Student: The target is a PIN domain protein.

Target sequence: MKVTLDTNVLISGTFWSGDSFRILELIDKKKIKCALSEEIIKEYYKIANSDEIIEKKENKKLIISKIVSKVISDSDIVHPKRRINVVKDDPDDNKILECAYAAKVDYIITQDNHLLKLKEFEGIKIINPGDLLKKIIK

Starting minibinder sequence: SRAEREEYQRLQNRARIIPIAVEGLAELVEEAARRAGPGAEPIRAARREQLARGRETERIARGPEPLPVLRAAMQAFLRATDELHRQLQ

Predicted complex (target, then binder):
Amino acid sequence: MKVTLDTNVLISGTFWSGDSFRILELIDKKKIKCALSEEIIKEYYKIANSDEIIEKKENKKLIISKIVSKVISDSDIVHPKRRINVVKDDPDDNKILECAYAAKVDYIITQDNHLLKLKEFEGIKIINPGDLLKKIIK
Amino acid sequence: SRAEREEYQRLQNRARIIPIAVEGLAELVEEAARRAGPGAEPIRAARREQLARGRETERIARGPEPLPVLRAAMQAFLRATDELHRQLQ
Repeated sequence: MKVTLDTNVLISGTFWSGDSFRILELIDKKKIKCALSEEIIKEYYKIANSDEIIEKKENKKLIISKIVSKVISDSDIVHPKRRINVVKDDPDDNKILECAYAAKVDYIITQDNHLLKLKEFEGIKIINPGDLLKKIIK
Repeated sequence: SRAEREEYQRLQNRARIIPIAVEGLAELVEEAARRAGPGAEPIRAARREQLARGRETERIARGPEPLPVLRAAMQAFLRATDELHRQLQ
């Protein structure tokens, strides 16, 4: 099973011990394969290093940054060549689709309703973190 | 072989991320070193090693070094990153 995580799943896994964090643990333990693009990784670090987040969650950020850094290090890094313009009002969502297509993943894992409303993109299923966990844990 | 060429390409793609990952940790490392004060040297030493392994891996990934050399360089960078994370805790 191979997935692409949107930036908000990486950020959520940084600050909360919820479903997103559980998925990061599964990737770290090599139970799930992950693919990311340079753009997704840049966006993650830009948000994670923002003044708002640093001021609120310093100690928790240090611990969580270790797991995300390991996930990035373990992930397949792809460089999308195809431009996708399916989500009209959110260019960052289109970058998730571009990464997922380039990597030929099984799932896009997201909390974004714009992406979730698509349900599927060219054979790639779009689901939230909780629904992925239900598929694996069963 | 095809498998070796694919692994080489995967490692080259990972090496392109090294500068982004290193820069992404810069403020966390500086804050941790500042908080440690006189006890900061283990953090600073681990950071220097991570940076050195990262630069070497990037250099090797540009070619023409053979796959085992690139693989070993990437493994050394990943170990240095793990040690840095241990020091940040």

All structures and effects on binding here are computed predictions rather than measurements.

Would R86D hurt how this binder sticks to the target?

Tutor: No, it should help a great deal. The starting design has no reliably predicted placement on the target, whereas this variant does. Yet Asp86, in the binder's third helix, makes no lasting target contact, so the contacts don't explain the gain. This variant becomes the template, the best design so far, on which the next edit is made.

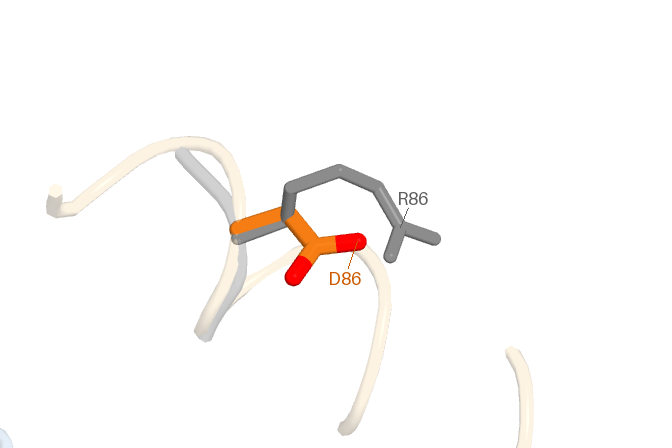
R86D, with the old binder laid onto the new pose and no target residue near enough to draw; close-ups show old side chains in gray, new ones in orange and target residues in blue. Throughout, dashed lines are the polar contacts of just the one model drawn; the text counts only contacts that most of the models share.

Student: How does I17V compare with the template in affinity?

Tutor: It is predicted to match it closely. Ile17, in the binder's first helix, rests against the target's Glu38 and Ile77. Valine keeps both contacts and also meets the target's Ile41, suggesting that a slightly smaller branched hydrophobic residue fits too. The template keeps Ile17.

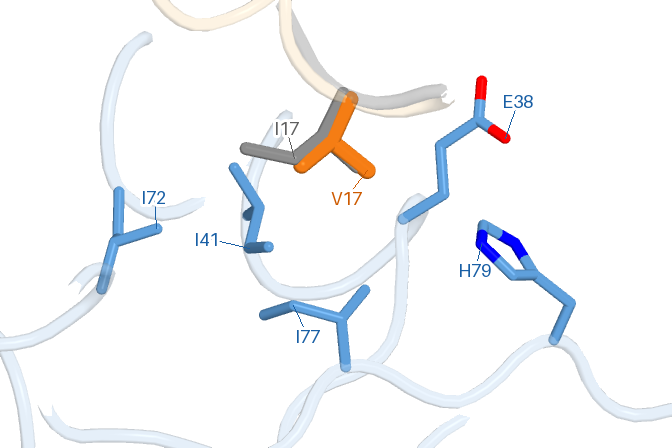
I17V beside target residues Glu38, Ile41 and Ile77.

Student: Should R16N be considered a downgrade?

Tutor: Yes, a predicted downgrade. Arg16, in the binder's first helix, lies against the target's His79, while asparagine only grazes the target's Glu38. The binder's Asn13 also loses its packing and backbone hydrogen bond with His79, although its Ala21 gains packing on the target's Tyr45. The long arginine may help seat this stretch of helix, and it stays.

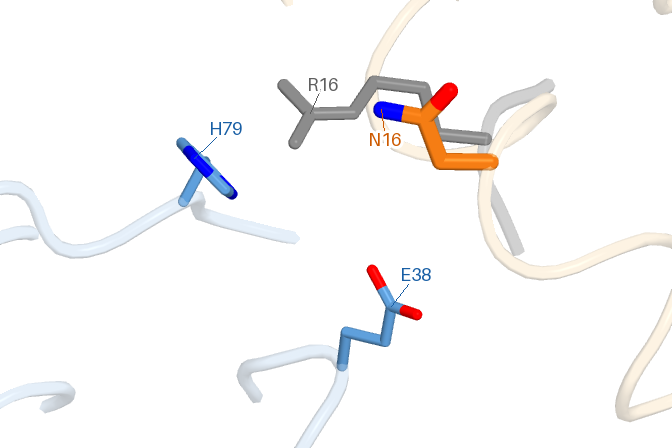
R16N with target residues Glu38 and His79.

Student: Is R14Q likely to hurt the interaction?

Tutor: Yes, it likely hurts it badly. From the binder's first helix, Arg14 hydrogen-bonds to the target backbone at Ile72, Ser73 and Ser75, where a helix gives way to a loop. Glutamine keeps only the bond to Ser73. Helix ends expose carbonyl oxygens, which probably suit arginine's reach, positive charge and multiple donors. Arg14 stays.

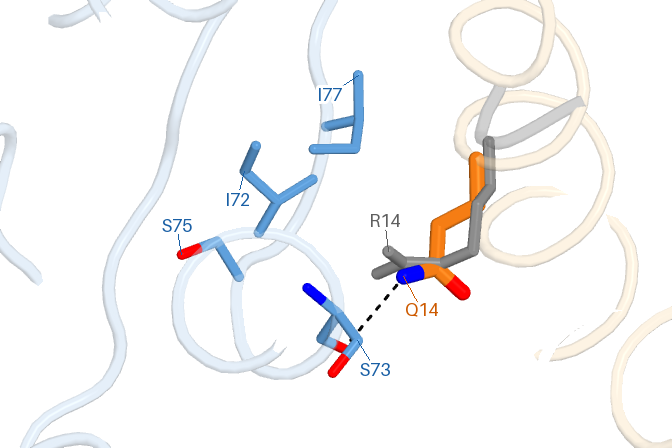
R14Q with target residues Ile72, Ser73, Ser75 and Ile77.

Student: How would binding shift with N13T, I20F and A21I together?

Tutor: It would likely weaken sharply, leaving no dependable placement. In the template's first helix, Asn13 hydrogen-bonds with and touches the target's Ile77 and His79, Ile20 nestles against the target's Glu38, Lys42 and Tyr45, and Ala21 brushes that same tyrosine. Added bulk may crowd this face, but no single edit can be blamed. None is kept.

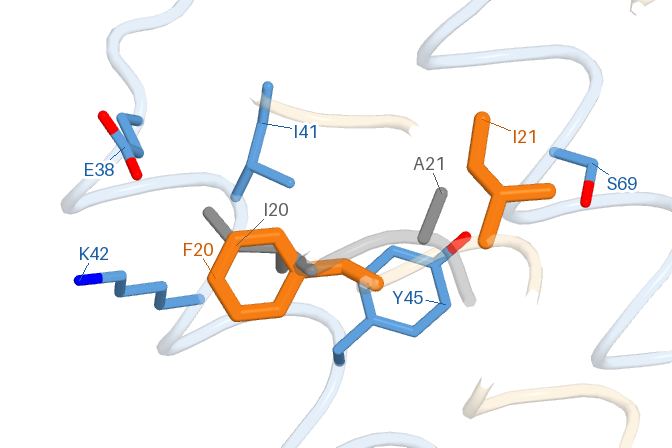
I20F and A21I among target residues Glu38, Lys42, Tyr45 and Ser69.

Student: Does A21R make this a weaker binder?

Tutor: No, it is predicted to make a stronger one. Where alanine only skims the target's Tyr45, the binder's Arg21 hydrogen-bonds to the target's Ser69 and Ser73, including the Ser69 backbone, and lies along its Ile72. Arginine seems to suit this mixed patch, offering a polar tip to the serines and a hydrocarbon stem to the isoleucine. The binder's Arg14 stops packing against Ser73, but A21R joins the template.

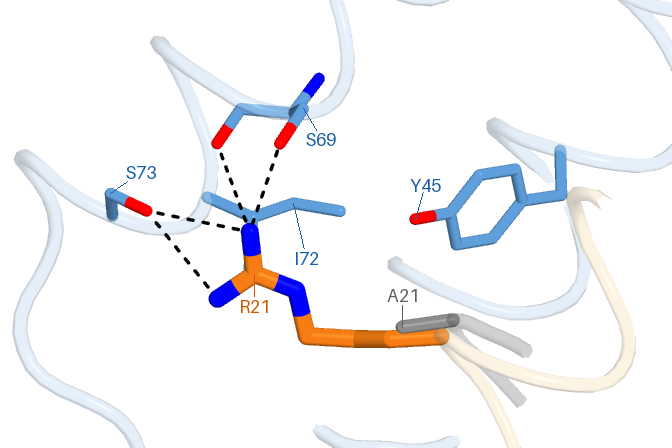
A21R with target residues Tyr45, Ser69, Ile72 and Ser73.

Student: Would R35Y hurt binding?

Tutor: No, it likely has no real effect. At this position, far along the binder's first helix, neither side chain holds a steady contact with the target. The template is unchanged.

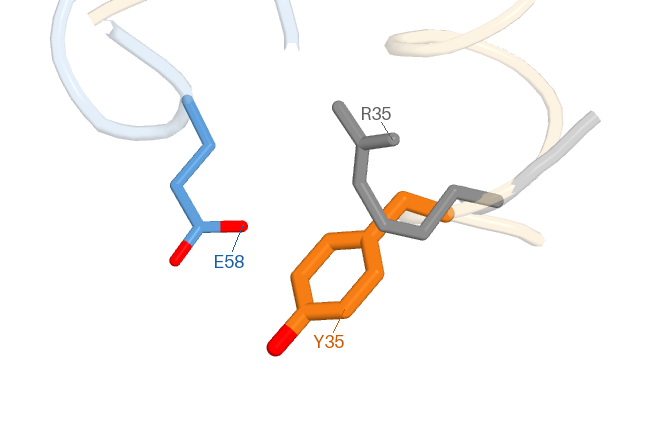
R35Y near the target's Glu58.

Student: How does E31F compare with the template?

Tutor: Their predicted affinities are close. Glu31, in the binder's first helix, forms a salt bridge with the target's Lys61, whereas phenylalanine only brushes that lysine and the target's Glu58. The bridge therefore looks dispensable, but with nothing gained, Glu31 stays.

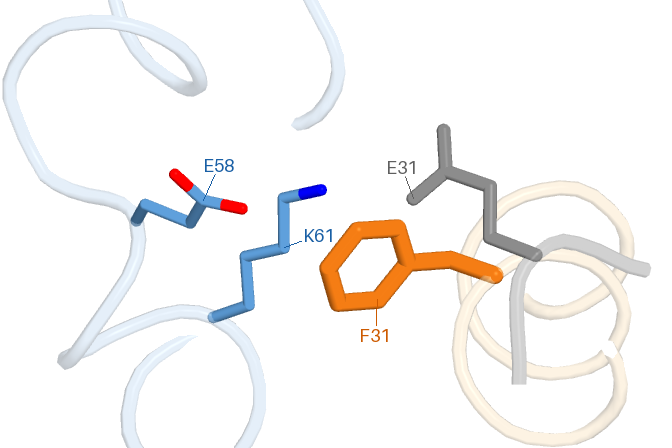
E31F with target residues Glu58 and Lys61.

Student: Is combining R10K, R14Q and R21I a downgrade?

Tutor: Yes, a large one in the predictions. In the binder's first helix, Lys10 gains packing and a salt bridge with the target's Asp76, which Arg10 hardly reaches. But the binder's Gln14 and Ile21 merely lean on the target's Ile77 and Ile72, respectively, without the arginines' hydrogen bonds. The binder's His85 also leaves the target's Leu62. R14Q is very costly alone, so it may explain much of this. The edits are dropped.

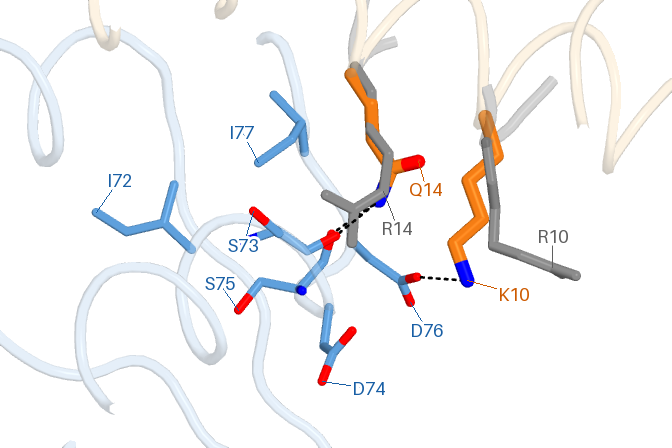
R14Q and R10K beside the target stretch from Ile72 to Ile77.

Student: How would binding shift with R35K?

Tutor: It would probably not shift. Lysine, like arginine and tyrosine, finds no lasting partner on the target, so this binder position seems tolerant. Arg35 stays.

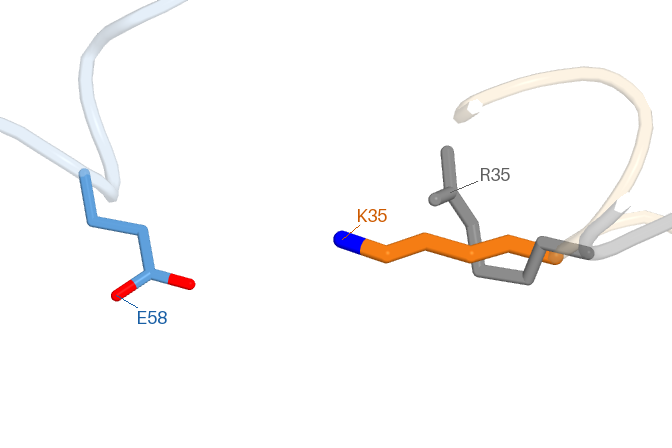
R35K near the target's Glu58.

Student: Do R14F, I20E and R21Y together make a weaker binder?

Tutor: Yes, it is expected to be far weaker. The binder's Phe14 touches the target's Ile72, Ser73 and Ile77, but its ring cannot replace arginine's hydrogen bonds. The binder's Glu20 keeps contact with the target's Lys42, loses Tyr45 and brings a like charge close to Glu38. The binder's Tyr21 still meets Ile72 and bonds to the target's Ser69 backbone, adding a bond from its own backbone to Tyr45, but the bonds to the serine side chains vanish. Repulsion and lost bonds may both contribute, and nothing is carried forward.

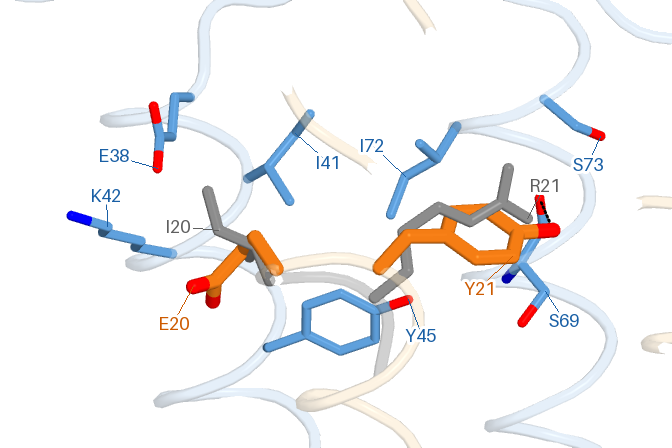
R21Y and I20E among target residues Glu38, Lys42, Tyr45, Ser69 and Ile72.

Student: Would I17R, R21H and L88F hurt binding?

Tutor: Yes, they are predicted to hurt severely, and the binder's placement becomes uncertain. The template's Ile17 sits against the target's Glu38, Ile41 and Ile77, a largely hydrophobic spot that may reject a long, charged residue. Histidine may fall short of the serines that the binder's Arg21 reaches, and phenylalanine replaces a third-helix leucine resting on the target's Leu62. This step cannot separate those effects, and the template stands.

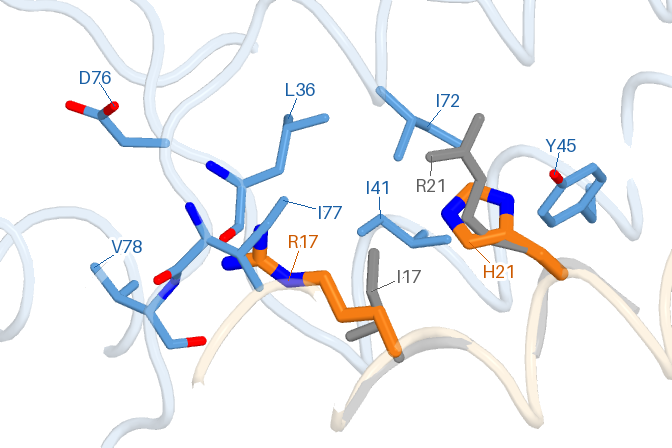
I17R and R21H, with the variant laid onto the earlier design's pose, near target residues Ile41, Tyr45, Ile72 and Ile77.

Student: How does R21E compare with the template?

Tutor: Its predicted affinity falls short. Glutamate touches the target's Tyr45 and Ile72 but makes none of arginine's bonds to Ser69 and Ser73. The binder's Arg14 also loses its hold on the target backbone at Ile72, Ser73 and Ser75, so the disturbance appears to spread. Arg21 stays.

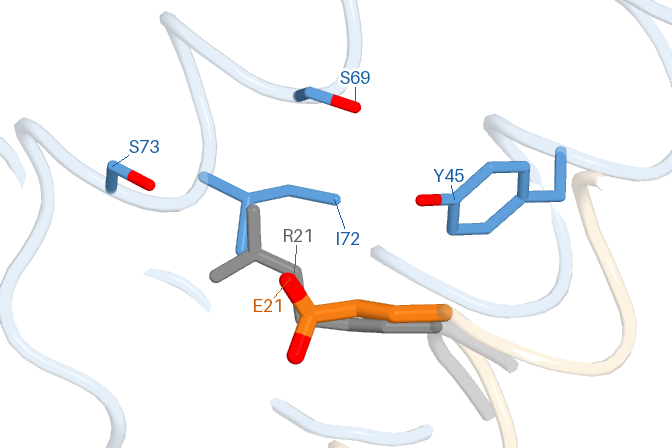
R21E with target residues Tyr45, Ser69, Ile72 and Ser73.

Student: Should G24N with L88M and Q89L be considered a downgrade?

Tutor: No, a predicted upgrade. In the binder's first helix, Gly24 offers only a backbone hydrogen bond to the target's Asn49, while Asn24 bonds to it by side chain and rests on the target's Tyr45. At the binder's tail, positions 88 and 89 touch the target's Leu62 before and after, though leucine may suit that hydrophobic partner better than glutamine does.

Elsewhere, the binder's Ile20 gains the target's Ile41, and the binder's Asp86 forms a salt bridge with the target's Lys66. The binder's Arg14 loses its bond to the target's Ile72, and the binder's His85 its contact with Leu62. The credit cannot be divided, and all three edits enter the template.

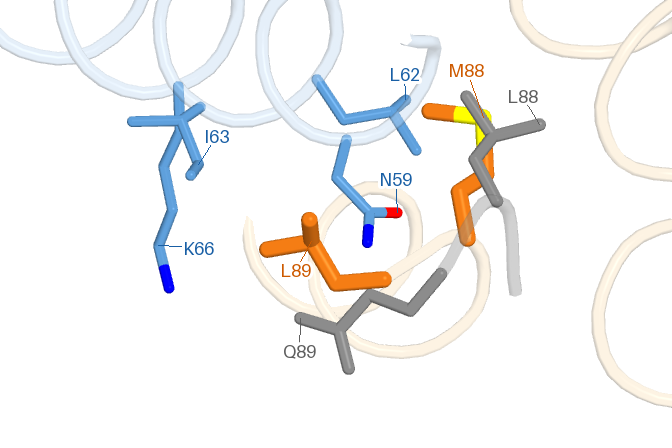
Q89L and L88M with target residues Asn59, Leu62, Ile63 and Lys66.

Student: Is I20Y likely to hurt the interaction?

Tutor: Yes, it likely does. The binder's Ile20 fits among the target's Glu38, Ile41, Lys42 and Tyr45. Tyrosine adds a hydrogen bond to Glu38 but gives up Ile41 and Tyr45. The binder's Ile17 also loses Glu38, and its Glu31 loses the bridge to the target's Lys61. A compact hydrophobic fit seems worth more here than the new bond, and Ile20 stays.

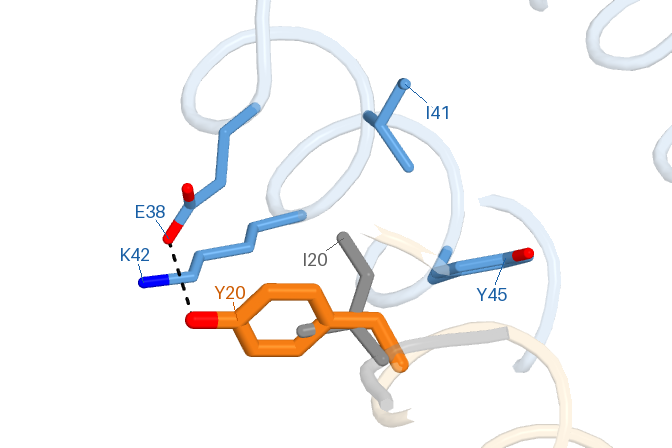
I20Y with target residues Glu38, Ile41, Lys42 and Tyr45.

Student: How would binding shift with N13R, R21E and M88L?

Tutor: It would likely weaken. The binder's Arg13 keeps asparagine's hydrogen bonds with the target's Ile77 and His79 and adds a salt bridge to its Asp76, which the binder's Arg10 now packs against. Leucine, like methionine, touches the target's Leu62. But the binder's Glu21 loses the serine bonds and scarcely meets the target's Tyr45 and Ile72. The binder's Arg14 lets go of the target's Ser73 and Ser75, and its Ile17 of the target's Glu38. This resembles R21E alone, making that edit the likeliest cause. None is kept.

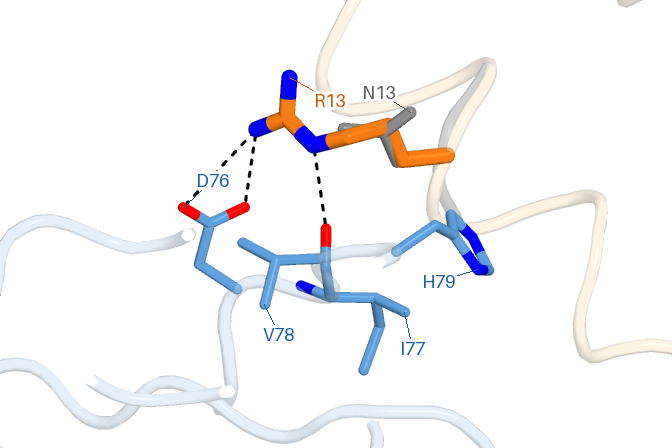
N13R with target residues Asp76, Ile77, Val78 and His79.

Student: Which design comes out best overall?

Tutor: The one carrying R86D, A21R, G24N, L88M and Q89L. It is predicted to bind far better than the start, with a confidently modelled interface.

Its sequence: SRAEREEYQRLQNRARIIPIRVENLAELVEEAARRAGPGAEPIRAARREQLARGRETERIARGPEPLPVLRAAMQAFLRATDELHDQML

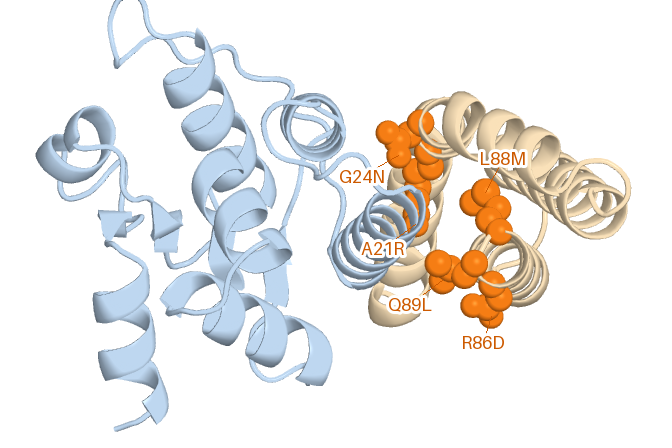
The whole final complex, with the target in pale blue, the binder in pale orange and side chains that differ from the start as orange spheres.

Student: What does this target want from a binder?

Tutor: The predictions favor an interface carried mainly by the binder's first helix. They favor arginine at 14 for the target backbone around Ser73, at 21 for the target's Ser69 and Ser73, and at 16 for the target's His79, which the binder's Asn13 also holds. Compact hydrophobic residues suit the target patch around Ile41: isoleucine or valine at binder position 17, and isoleucine at 20. Aspartate is strongly preferred to arginine at binder position 86. Favored as a group are the binder's Asn24, facing the target's Tyr45 and Asn49, and the binder's Met88 and Leu89, facing the target's Leu62.

Binder positions 31 and 35 tolerate the replacements tried. The predictions argue against glutamine at 14, asparagine at 16, tyrosine at 20 and glutamate at 21, and against trading the hydrogen bonds of the binder's Arg14 and Arg21 for a salt bridge to the target's Asp76.